Fitting an antibody to a helix and its flanking loops on a DUF3240 protein

The site on this target, a DUF3240 domain-containing protein from a Rhodocyclaceae bacterium, poses a problem of mixed chemistry. A helix rich in small, nonpolar residues offers little to grip, while an arginine on that helix and charged residues in nearby loops are costly to strip of water. A binder has to cover the nonpolar surface without leaving buried polar groups unpaired.

Target sequence: MSSTRHNACLKLILPSALEEQVIDHLLRHPEGVGPFLAYRADGHGRPGSIASSGEQVRGRAARVVVEIQLDAGRAPALVAGLKAELPNADIAWWLTPLMDSGDFS

Starting antibody Fv, with heavy and light variable domains: VH: QVQLVQSEAEVKKPGSSVKVSCKASGGTFNNHVISWVRQAPGQGLEWMGGIVPILDITNYAQKFQGRVTITADKSTSTAYMELSSLRSEDTAVYYCARVNDYDPDSLGLPLAYWGQGTLVTVSS VL: DIQMTQSPSSLSASVGDRVTITCRASQSVSKYLNWYQQKPGKAPKLLIYAADKLQSGVPSRFSGSGSGTDFTLTISSLQPEDFATYYCQQDYDTPWTFGQGTKVEIK

Predicted structure:
Amino acid sequence: MSSTRHNACLKLILPSALEEQVIDHLLRHPEGVGPFLAYRADGHGRPGSIASSGEQVRGRAARVVVEIQLDAGRAPALVAGLKAELPNADIAWWLTPLMDSGDFS
Amino acid sequence: QVQLVQSEAEVKKPGSSVKVSCKASGGTFNNHVISWVRQAPGQGLEWMGGIVPILDITNYAQKFQGRVTITADKSTSTAYMELSSLRSEDTAVYYCARVNDYDPDSLGLPLAYWGQGTLVTVSS
Amino acid sequence: DIQMTQSPSSLSASVGDRVTITCRASQSVSKYLNWYQQKPGKAPKLLIYAADKLQSGVPSRFSGSGSGTDFTLTISSLQPEDFATYYCQQDYDTPWTFGQGTKVEIK
């Protein structure tokens, strides 16, 4: 039976230096968030997010993307909690609906 | 301060439909869950369903699946609940409620702000 | 569906008494448990959320405890305005469900 509990995906785009702190925050809510993934991506189009001189020359920034499955109603609360722990951090986010989700167990 | 104002009481015949409105003011609407909870005379509280307006995602209690439709109009900050195929046991006060302002230490969705309630009476 | 069972269904108490109401979930709801107060003819009022967090504007004589399946609402010294019906409610999984209510009456 598929789980309908996870009907949204929150994506966080963050500098590699913040990855561990963000992951630790998520793990403090193990029953409030679904599974999540972290992976590397190159960010474009955010002038203030480019940290190294190599990144500044190329106009790309090395980022970690964290994808989190959760109930759509909880996503704003999670964003608010992350903002409180990491005020003014160079983190972008967006939220998308999931049509369905589950695992093979 | 968040206020929810619901439409007026209605008297309906069995088999008809009712649509109750819930207008929000004094706070954010789009990214907070709006739920509908009903209470039959002398009875407890029963959650019917809810909507996340910015995503247009709804959840319905299975008991009401197929009879209830919850919608939101973001431009007017108004949620609607429509219940079809009314029966006498659907006579109740219908409340809309918005979840609390977010607490950074909790992912809970408690219902902090309630409308005044709309009495729907179904009688033959 | 997660069933929420309150105990007792009603109680009589005097002003100044310590009142304890329990709520049991049919399966774990972690700390996703809320308490509401409702007076006749009025909408419910949120008292406690996340099992033990006091809602803004609610008097400190109200407290909540518990996690998992067993939860308690305590009123440390009952006041005249506290005679009402109290509901627990889980927001762990949909459908969100309420207990059947506990009516607190004047003795």

All structures and changes in binding described here come from computation, and none has been measured. Numbering runs sequentially along each chain. Antibody residues are always marked heavy or light, and unmarked residues belong to the target.

At the start, heavy CDR-H3 lies against the helix, CDR-H2 covers Ala72 and Leu95, and the light chain meets Arg5, Glu31 and Arg74. Each step is compared with the working design, the best one found up to that point.

1. Heavy Val33 to Lys, in CDR-H1, is combined with heavy Leu55 to Gln, in CDR-H2. The modelled interface improves. The valine rested against Gly73, whereas the longer, positive lysine forms a salt bridge with Asp71. The glutamine keeps the leucine's contact with Ala72 and Leu95 and adds a hydrogen bond to the Ala72 backbone, although light Tyr32 slips off Arg74. Either new polar interaction could account for the gain. Both edits enter the working design.

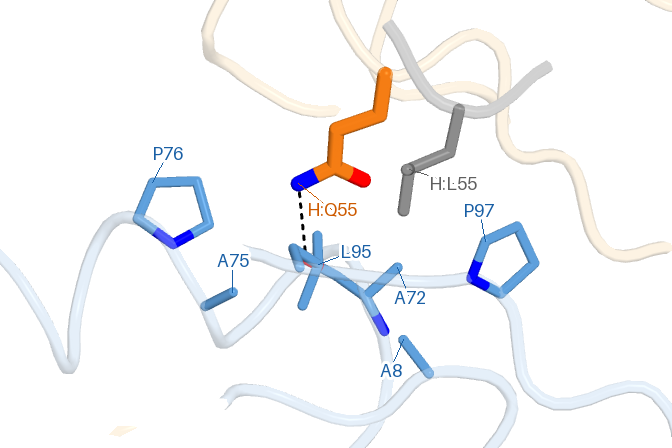
Heavy Leu55 to Gln near Ala72, Pro76 and Leu95, with the old side chain gray, the new one orange and target residues blue. Here and below, any dashes link polar atoms that lie close in one sampled model; the discussion ignores those that don't recur across predictions.

2. Light Thr94 to Tyr, in CDR-L3, is predicted to be advantageous. The threonine only grazed Thr4 and Asp71, but the tyrosine lies against Asp71 and hydrogen-bonds to it. Heavy Lys33 and heavy Asn59 give up their bonds to that aspartate, while light Tyr32 returns to Arg74 and CDR-H3 gains contact with Ala80 and Ala84. A side chain that both covers the aspartate and bonds to it seems worth the exchange, and the edit is kept.

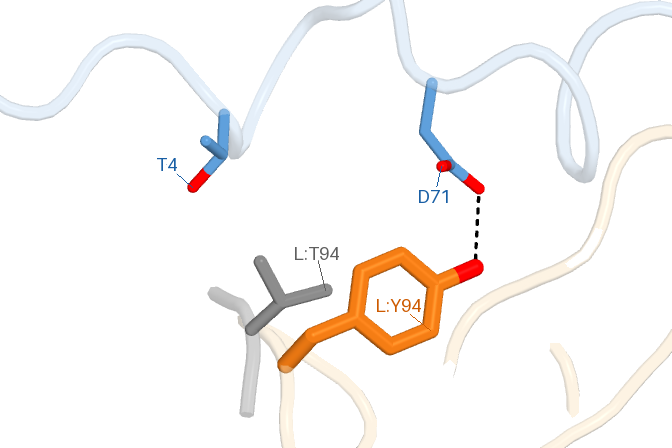
Light Thr94 to Tyr, shown with Thr4 and Asp71.

3. Heavy Tyr102 to Glu and heavy Asp105 to Lys, both in CDR-H3, accompany light Ser30 to Leu and light Asp91 to Glu. The set is predicted to be very harmful. The tyrosine covered Pro76, Ala77 and Ala80, where the glutamate finds no lasting contact. Heavy Lys105 remains peripheral, light Leu30 touches Glu31 as the serine did, and light Glu91 adds a salt bridge to Arg74. Uncovering the nonpolar helix is a plausible cause, though the edits are not separated. All are dropped.

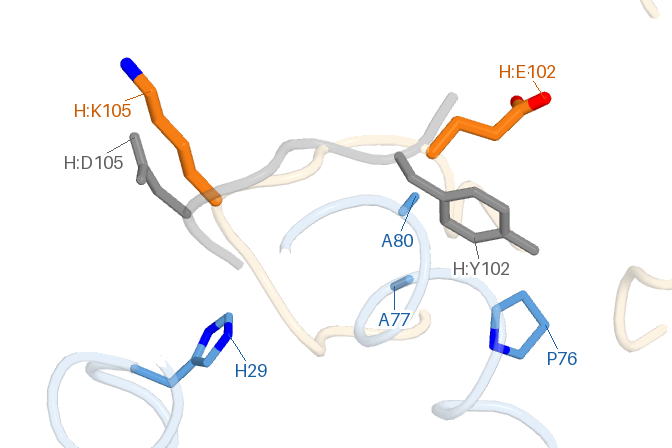
Heavy Tyr102 to Glu and heavy Asp105 to Lys, shown with His29, Pro76, Ala77 and Ala80.

4. With light Tyr32 to Trp, in CDR-L1, and light Tyr94 to Phe, the modelled interface deteriorates sharply. Light Tyr32 touched Glu31, Gly32 and Arg74 and bonded to the Gly32 backbone, but the bulkier tryptophan retains only Glu31. The phenylalanine still lies against Asp71, with no hydroxyl to bond to it. A poorly fitting indole or an unsatisfied aspartate could be responsible, and both tyrosines stay.

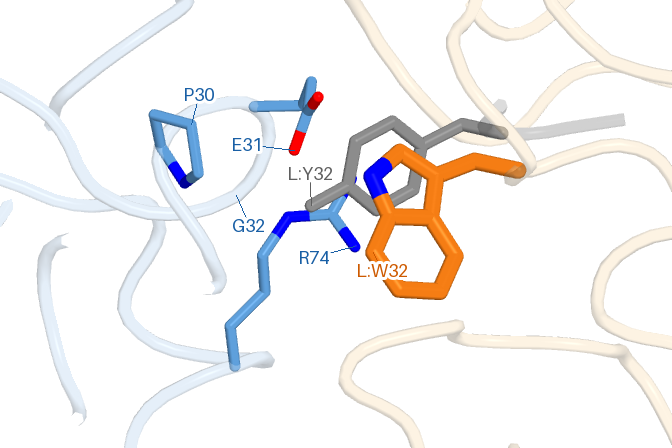
Light Tyr32 to Trp beside Glu31, Gly32 and Arg74.

5. Light Tyr32 to Phe together with light Asp91 to Ser is predicted to be severely damaging. The variant cannot be placed reliably on the target, so its contacts are unknown. The edits remove the hydroxyl that bonded to Gly32 and a negative charge near Arg74, to which light Asp91 makes a backbone hydrogen bond. Their shares of the loss cannot be assigned, and neither is adopted.

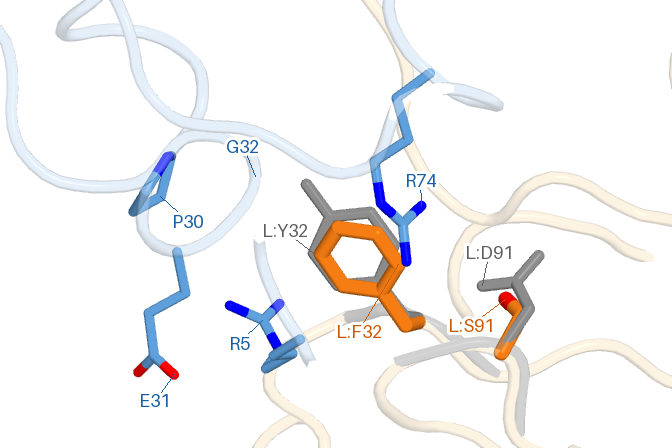
Light Tyr32 to Phe and light Asp91 to Ser, overlaid on the earlier design's pose near Glu31, Gly32 and Arg74.

6. This step joins heavy Tyr102 to Val, heavy Pro104 to Ala, light Tyr32 to His and light Tyr94 to Arg. The prediction is a large loss, with no dependable model of the complex. The heavy edits shrink side chains that met the helix and Ala84, while the light edits replace the rings that bonded to Gly32 and Asp71. Arginine could in principle pair with Asp71, but nothing here shows that it does. The working design is unchanged.

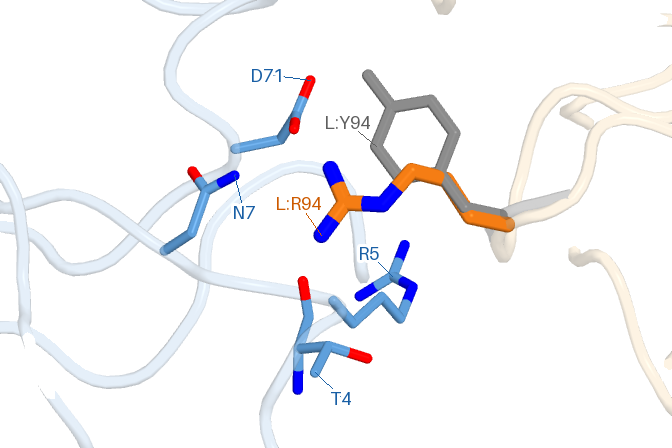
Light Tyr94 to Arg, superimposed on the earlier design's pose with Thr4, Arg5, Asn7 and Asp71.

7. Heavy Leu107 to Glu, in CDR-H3, is predicted to be highly damaging on its own. The leucine nestles among His29, Gly32, Ala77 and Leu78, and its backbone bonds to Arg74. No trustworthy pose emerges for the glutamate. The likely explanation is that this largely nonpolar recess cannot repay the cost of burying a carboxylate, particularly with Glu31 nearby. Leucine is retained.

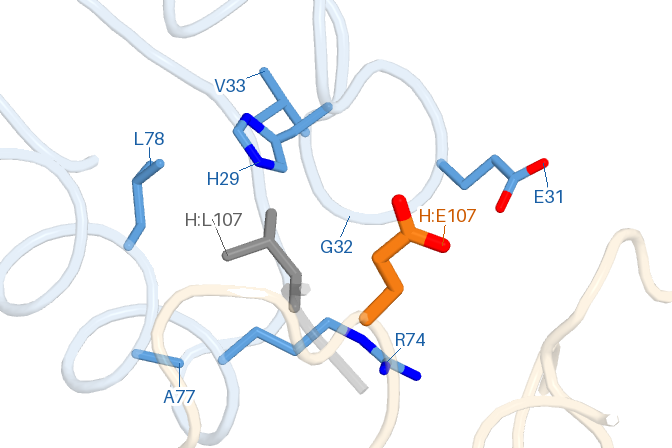
Heavy Leu107 to Glu among His29, Gly32, Arg74, Ala77 and Leu78.

8. Heavy Asn31 to Leu, heavy Gln55 to His and heavy Tyr102 to Met are made along with light Asp91 to Tyr. Together they are predicted to be very harmful, and the binding geometry becomes uncertain. The original heavy residues touched Pro76, the Ala72 region and the helix face, respectively. A flexible methionine may cover the helix less well than a ring, or a tyrosine may crowd Arg74, but neither idea can be checked here. The set is discarded.

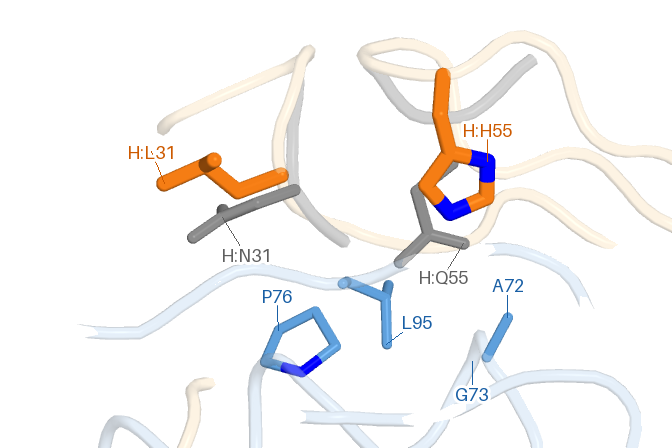
Heavy Gln55 to His and heavy Asn31 to Leu, laid over the earlier design's pose near Ala72, Pro76 and Leu95.

9. Heavy Gln55 to Phe is predicted to be tolerated, with no clear gain. The glutamine's bond to the Ala72 backbone disappears, the ring settles against Pro76 and Leu95, and heavy Ile57 picks up Ala72. Nonpolar contact apparently makes up for the hydrogen bond, which suggests that the bond is dispensable. The working design keeps glutamine.

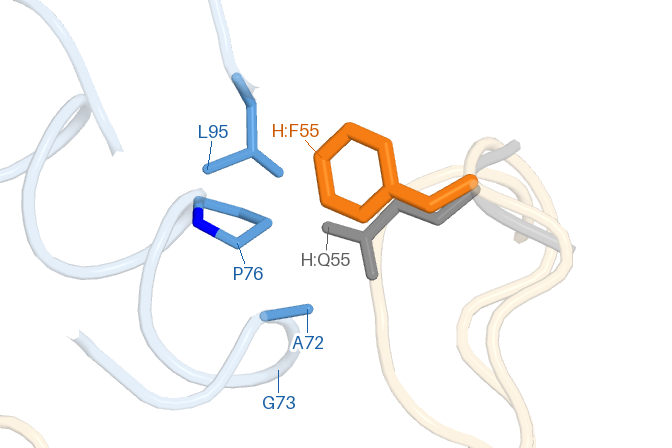
Heavy Gln55 to Phe, shown with Ala72, Pro76 and Leu95.

10. Under heavy Asn31 to Asp, heavy Tyr102 to Phe, light Ser30 to Glu and light Tyr92 to Thr, the modelled interface deteriorates. Both heavy replacements preserve their predecessors' contacts, and light Glu30 gains a salt bridge with Arg5. Light Tyr92, however, lay against Arg5 and Glu31, bonded to Glu31, and made backbone bonds to Arg5 and Arg74. The threonine hardly reaches either arginine. This makes loss of the CDR-L3 ring the leading suspect, though an unproven one, and no edit is kept.

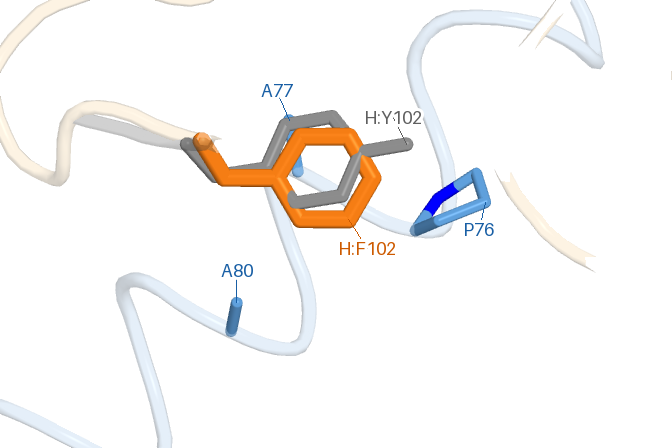
Heavy Tyr102 to Phe against Pro76, Ala77 and Ala80.

11. Heavy Pro104 to Ile is predicted to be harmless but no more than that. The proline touches Ala84, and the isoleucine reaches Gly81 as well. These residues lie beyond the main helix contact, where a little extra nonpolar surface seems to count for little. Proline remains.

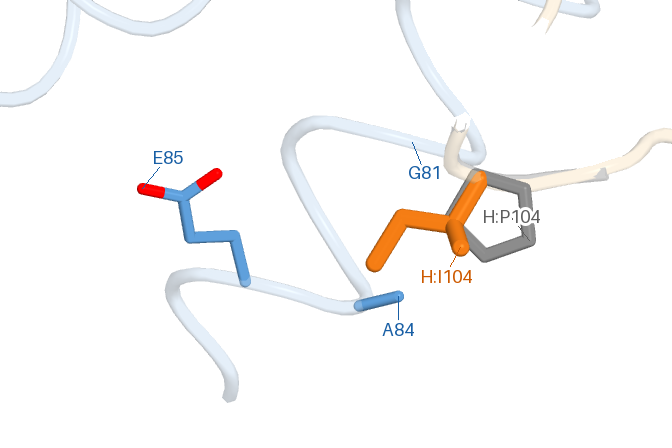
Heavy Pro104 to Ile near Gly81, Ala84 and Glu85.

12. For light Tyr94 to Asp, the predicted effect is strongly harmful. The ring's contact and hydrogen bond with Asp71 vanish, and the new aspartate pairs with Arg5 instead. Heavy Lys33 recovers its salt bridge to Asp71, but heavy Tyr102 loses Ala80 and light Tyr32 loses Glu31 and Arg74. The added ion pairs appear to be a poor substitute for the tyrosine's fit, perhaps because water competes for them. Tyrosine stays.

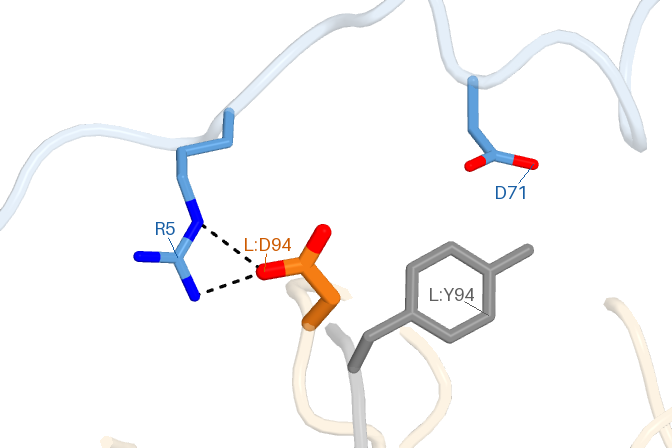
Light Tyr94 to Asp, shown with Arg5 and Asp71.

13. Light Asp91 to Trp is predicted to be severely damaging, and it leaves no credible bound arrangement. The aspartate bonds to Arg74 through its backbone, which tryptophan could in principle also do. The side chain therefore seems to matter as well: a large indole may not fit, and it removes a charge that complements the arginine. The edit is rejected.

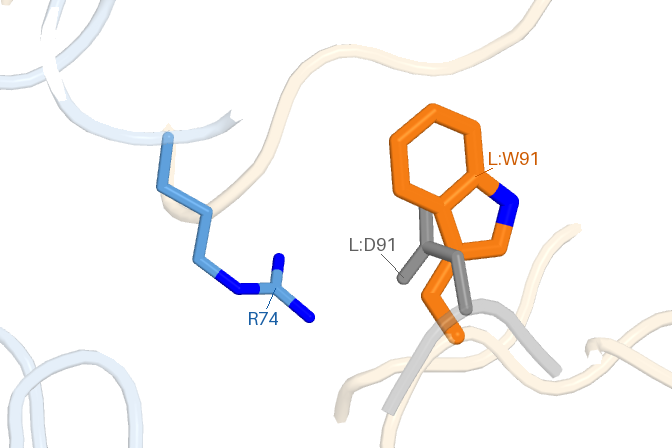
Light Asp91 to Trp beside Arg74, placed on the earlier design's pose.

14. After heavy Gln55 to Ile, predicted binding is essentially unchanged. The isoleucine gives up Ala72 and lies along Leu95, Thr96 and Pro97. Heavy Ile57 gains Pro97 and heavy Leu107 gains packing against Arg74, while heavy Tyr102 loses Ala80. As with phenylalanine, this part of CDR-H2 seems able to trade one set of contacts for another. The edit is not carried forward.

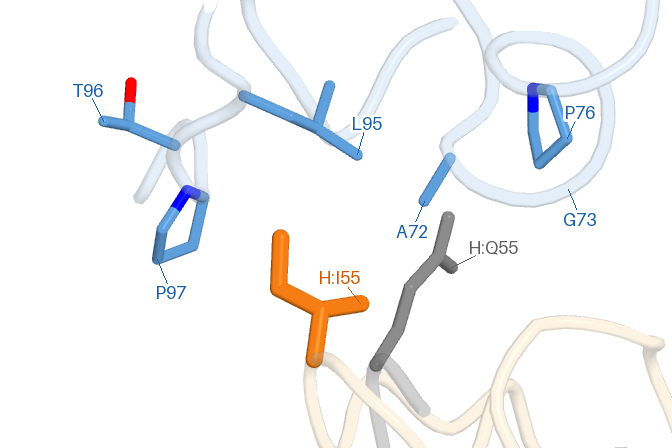
Heavy Gln55 to Ile near Ala72, Leu95, Thr96 and Pro97.

15. Heavy Leu107 to Phe is paired with light Asp93 to Gly. The pair is predicted to be very damaging, and no pose can be trusted. Phenylalanine is nonpolar, but may be too broad and rigid for the recess that leucine fills. Glycine removes the side chain that lay against Arg5 and may loosen CDR-L3. Either could explain the result, and both are dropped.

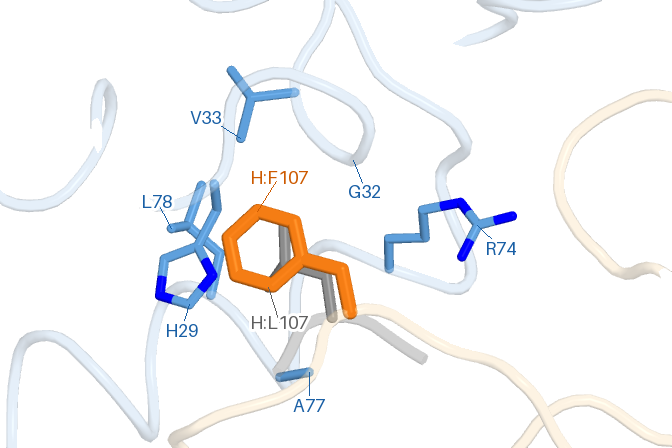
Heavy Leu107 to Phe, shown with His29, Gly32, Ala77 and Leu78.

16. Heavy Ser106 to Asn comes with light Ser30 to Asn, light Asp91 to Asn and light Asp93 to Val. A steep loss is predicted, again without a reliable pose. Heavy Ser106 only brushed His29 and Ala77, and light Ser30 touched Glu31. The other edits remove negative charges beside Arg74 and Arg5, so weaker charge complementarity is a reasonable but untested explanation. The working design stands.

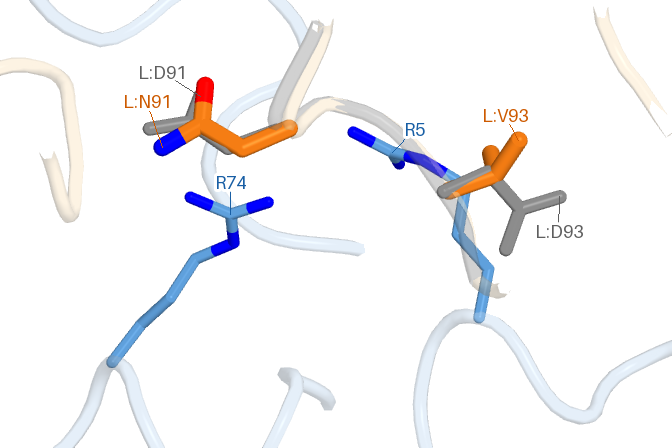
Light Asp93 to Val and light Asp91 to Asn, overlaid on the earlier design's pose with Arg5 and Arg74.

17. Heavy Gln55 to Asp and heavy Asn59 to Phe are combined with light Tyr32 to Leu and light Tyr92 to Trp. The combination is predicted to be helpful. Heavy Asn59 scarcely reached Asn7, whereas the phenylalanine covers Ala72 and Gly73, small residues that let a ring approach closely. Light Trp92 preserves the tyrosine's packing on Arg5 and Glu31 and its backbone bonds to the arginines, though not its bond to Glu31. Heavy Asp55 makes no steady contact, and light Leu32 keeps only Glu31, so the former bonds at these positions are not essential. CDR-H3 loses Ala84 but gains backbone hydrogen bonds, from heavy Pro104 to His29 and from heavy Leu107 to Glu31. The new ring contact and these bonds may outweigh the losses, although no edit can be credited alone. All four are kept.

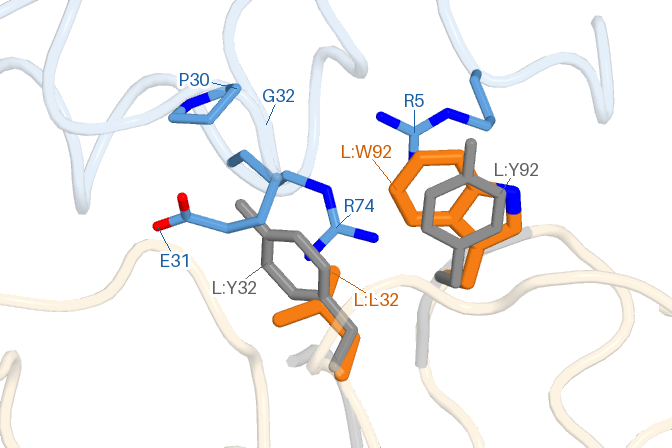
Light Tyr92 to Trp and light Tyr32 to Leu, shown with Arg5, Glu31, Gly32 and Arg74.

The design from step 17 is the best overall. It is predicted to bind far better than the starting antibody, and its interface is modelled with confidence. It differs from the start by heavy Lys33, Asp55 and Phe59 and by light Leu32, Trp92 and Tyr94.

Final sequence: VH: QVQLVQSEAEVKKPGSSVKVSCKASGGTFNNHKISWVRQAPGQGLEWMGGIVPIDDITFYAQKFQGRVTITADKSTSTAYMELSSLRSEDTAVYYCARVNDYDPDSLGLPLAYWGQGTLVTVSS VL: DIQMTQSPSSLSASVGDRVTITCRASQSVSKLLNWYQQKPGKAPKLLIYAADKLQSGVPSRFSGSGSGTDFTLTISSLQPEDFATYYCQQDWDYPWTFGQGTKVEIK

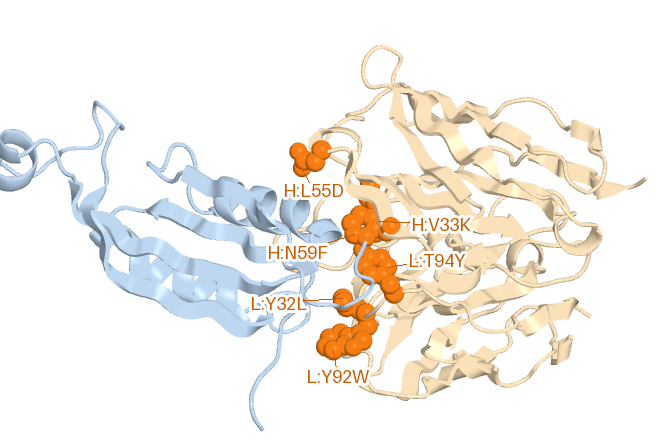
The whole final complex, with the target pale blue, the antibody pale orange and side chains that differ from the start as orange spheres.

On the heavy chain, the predictions favor nonpolar side chains that match the target's shape. Leucine at heavy 107 fills the recess bounded by His29, Gly32, Ala77 and Leu78, and a ring at heavy 102 covers Pro76, Ala77 and Ala80. Phenylalanine at heavy 59 covers Ala72 and Gly73, although its benefit is seen only alongside other edits. Heavy 55 and heavy 104 accept substitution and offer little gain by themselves.

On the light chain, the predictions favor tyrosine at light 94 to cover and bond to Asp71, and a large aromatic residue at light 92 against Arg5 and Glu31. Aspartate is preferred at light 91, where it forms a backbone bond and a salt bridge with Arg74 in the final model. Every variant that replaces it fares much worse. Aspartate at light 93, beside Arg5, is also worth preserving, on weaker evidence.

The changes to avoid are a carboxylate at heavy 107, a bulky ring at light 91 and, probably, any edit that uncovers the helix. A new salt bridge is not expected to compensate for losing a well-fitted aromatic side chain.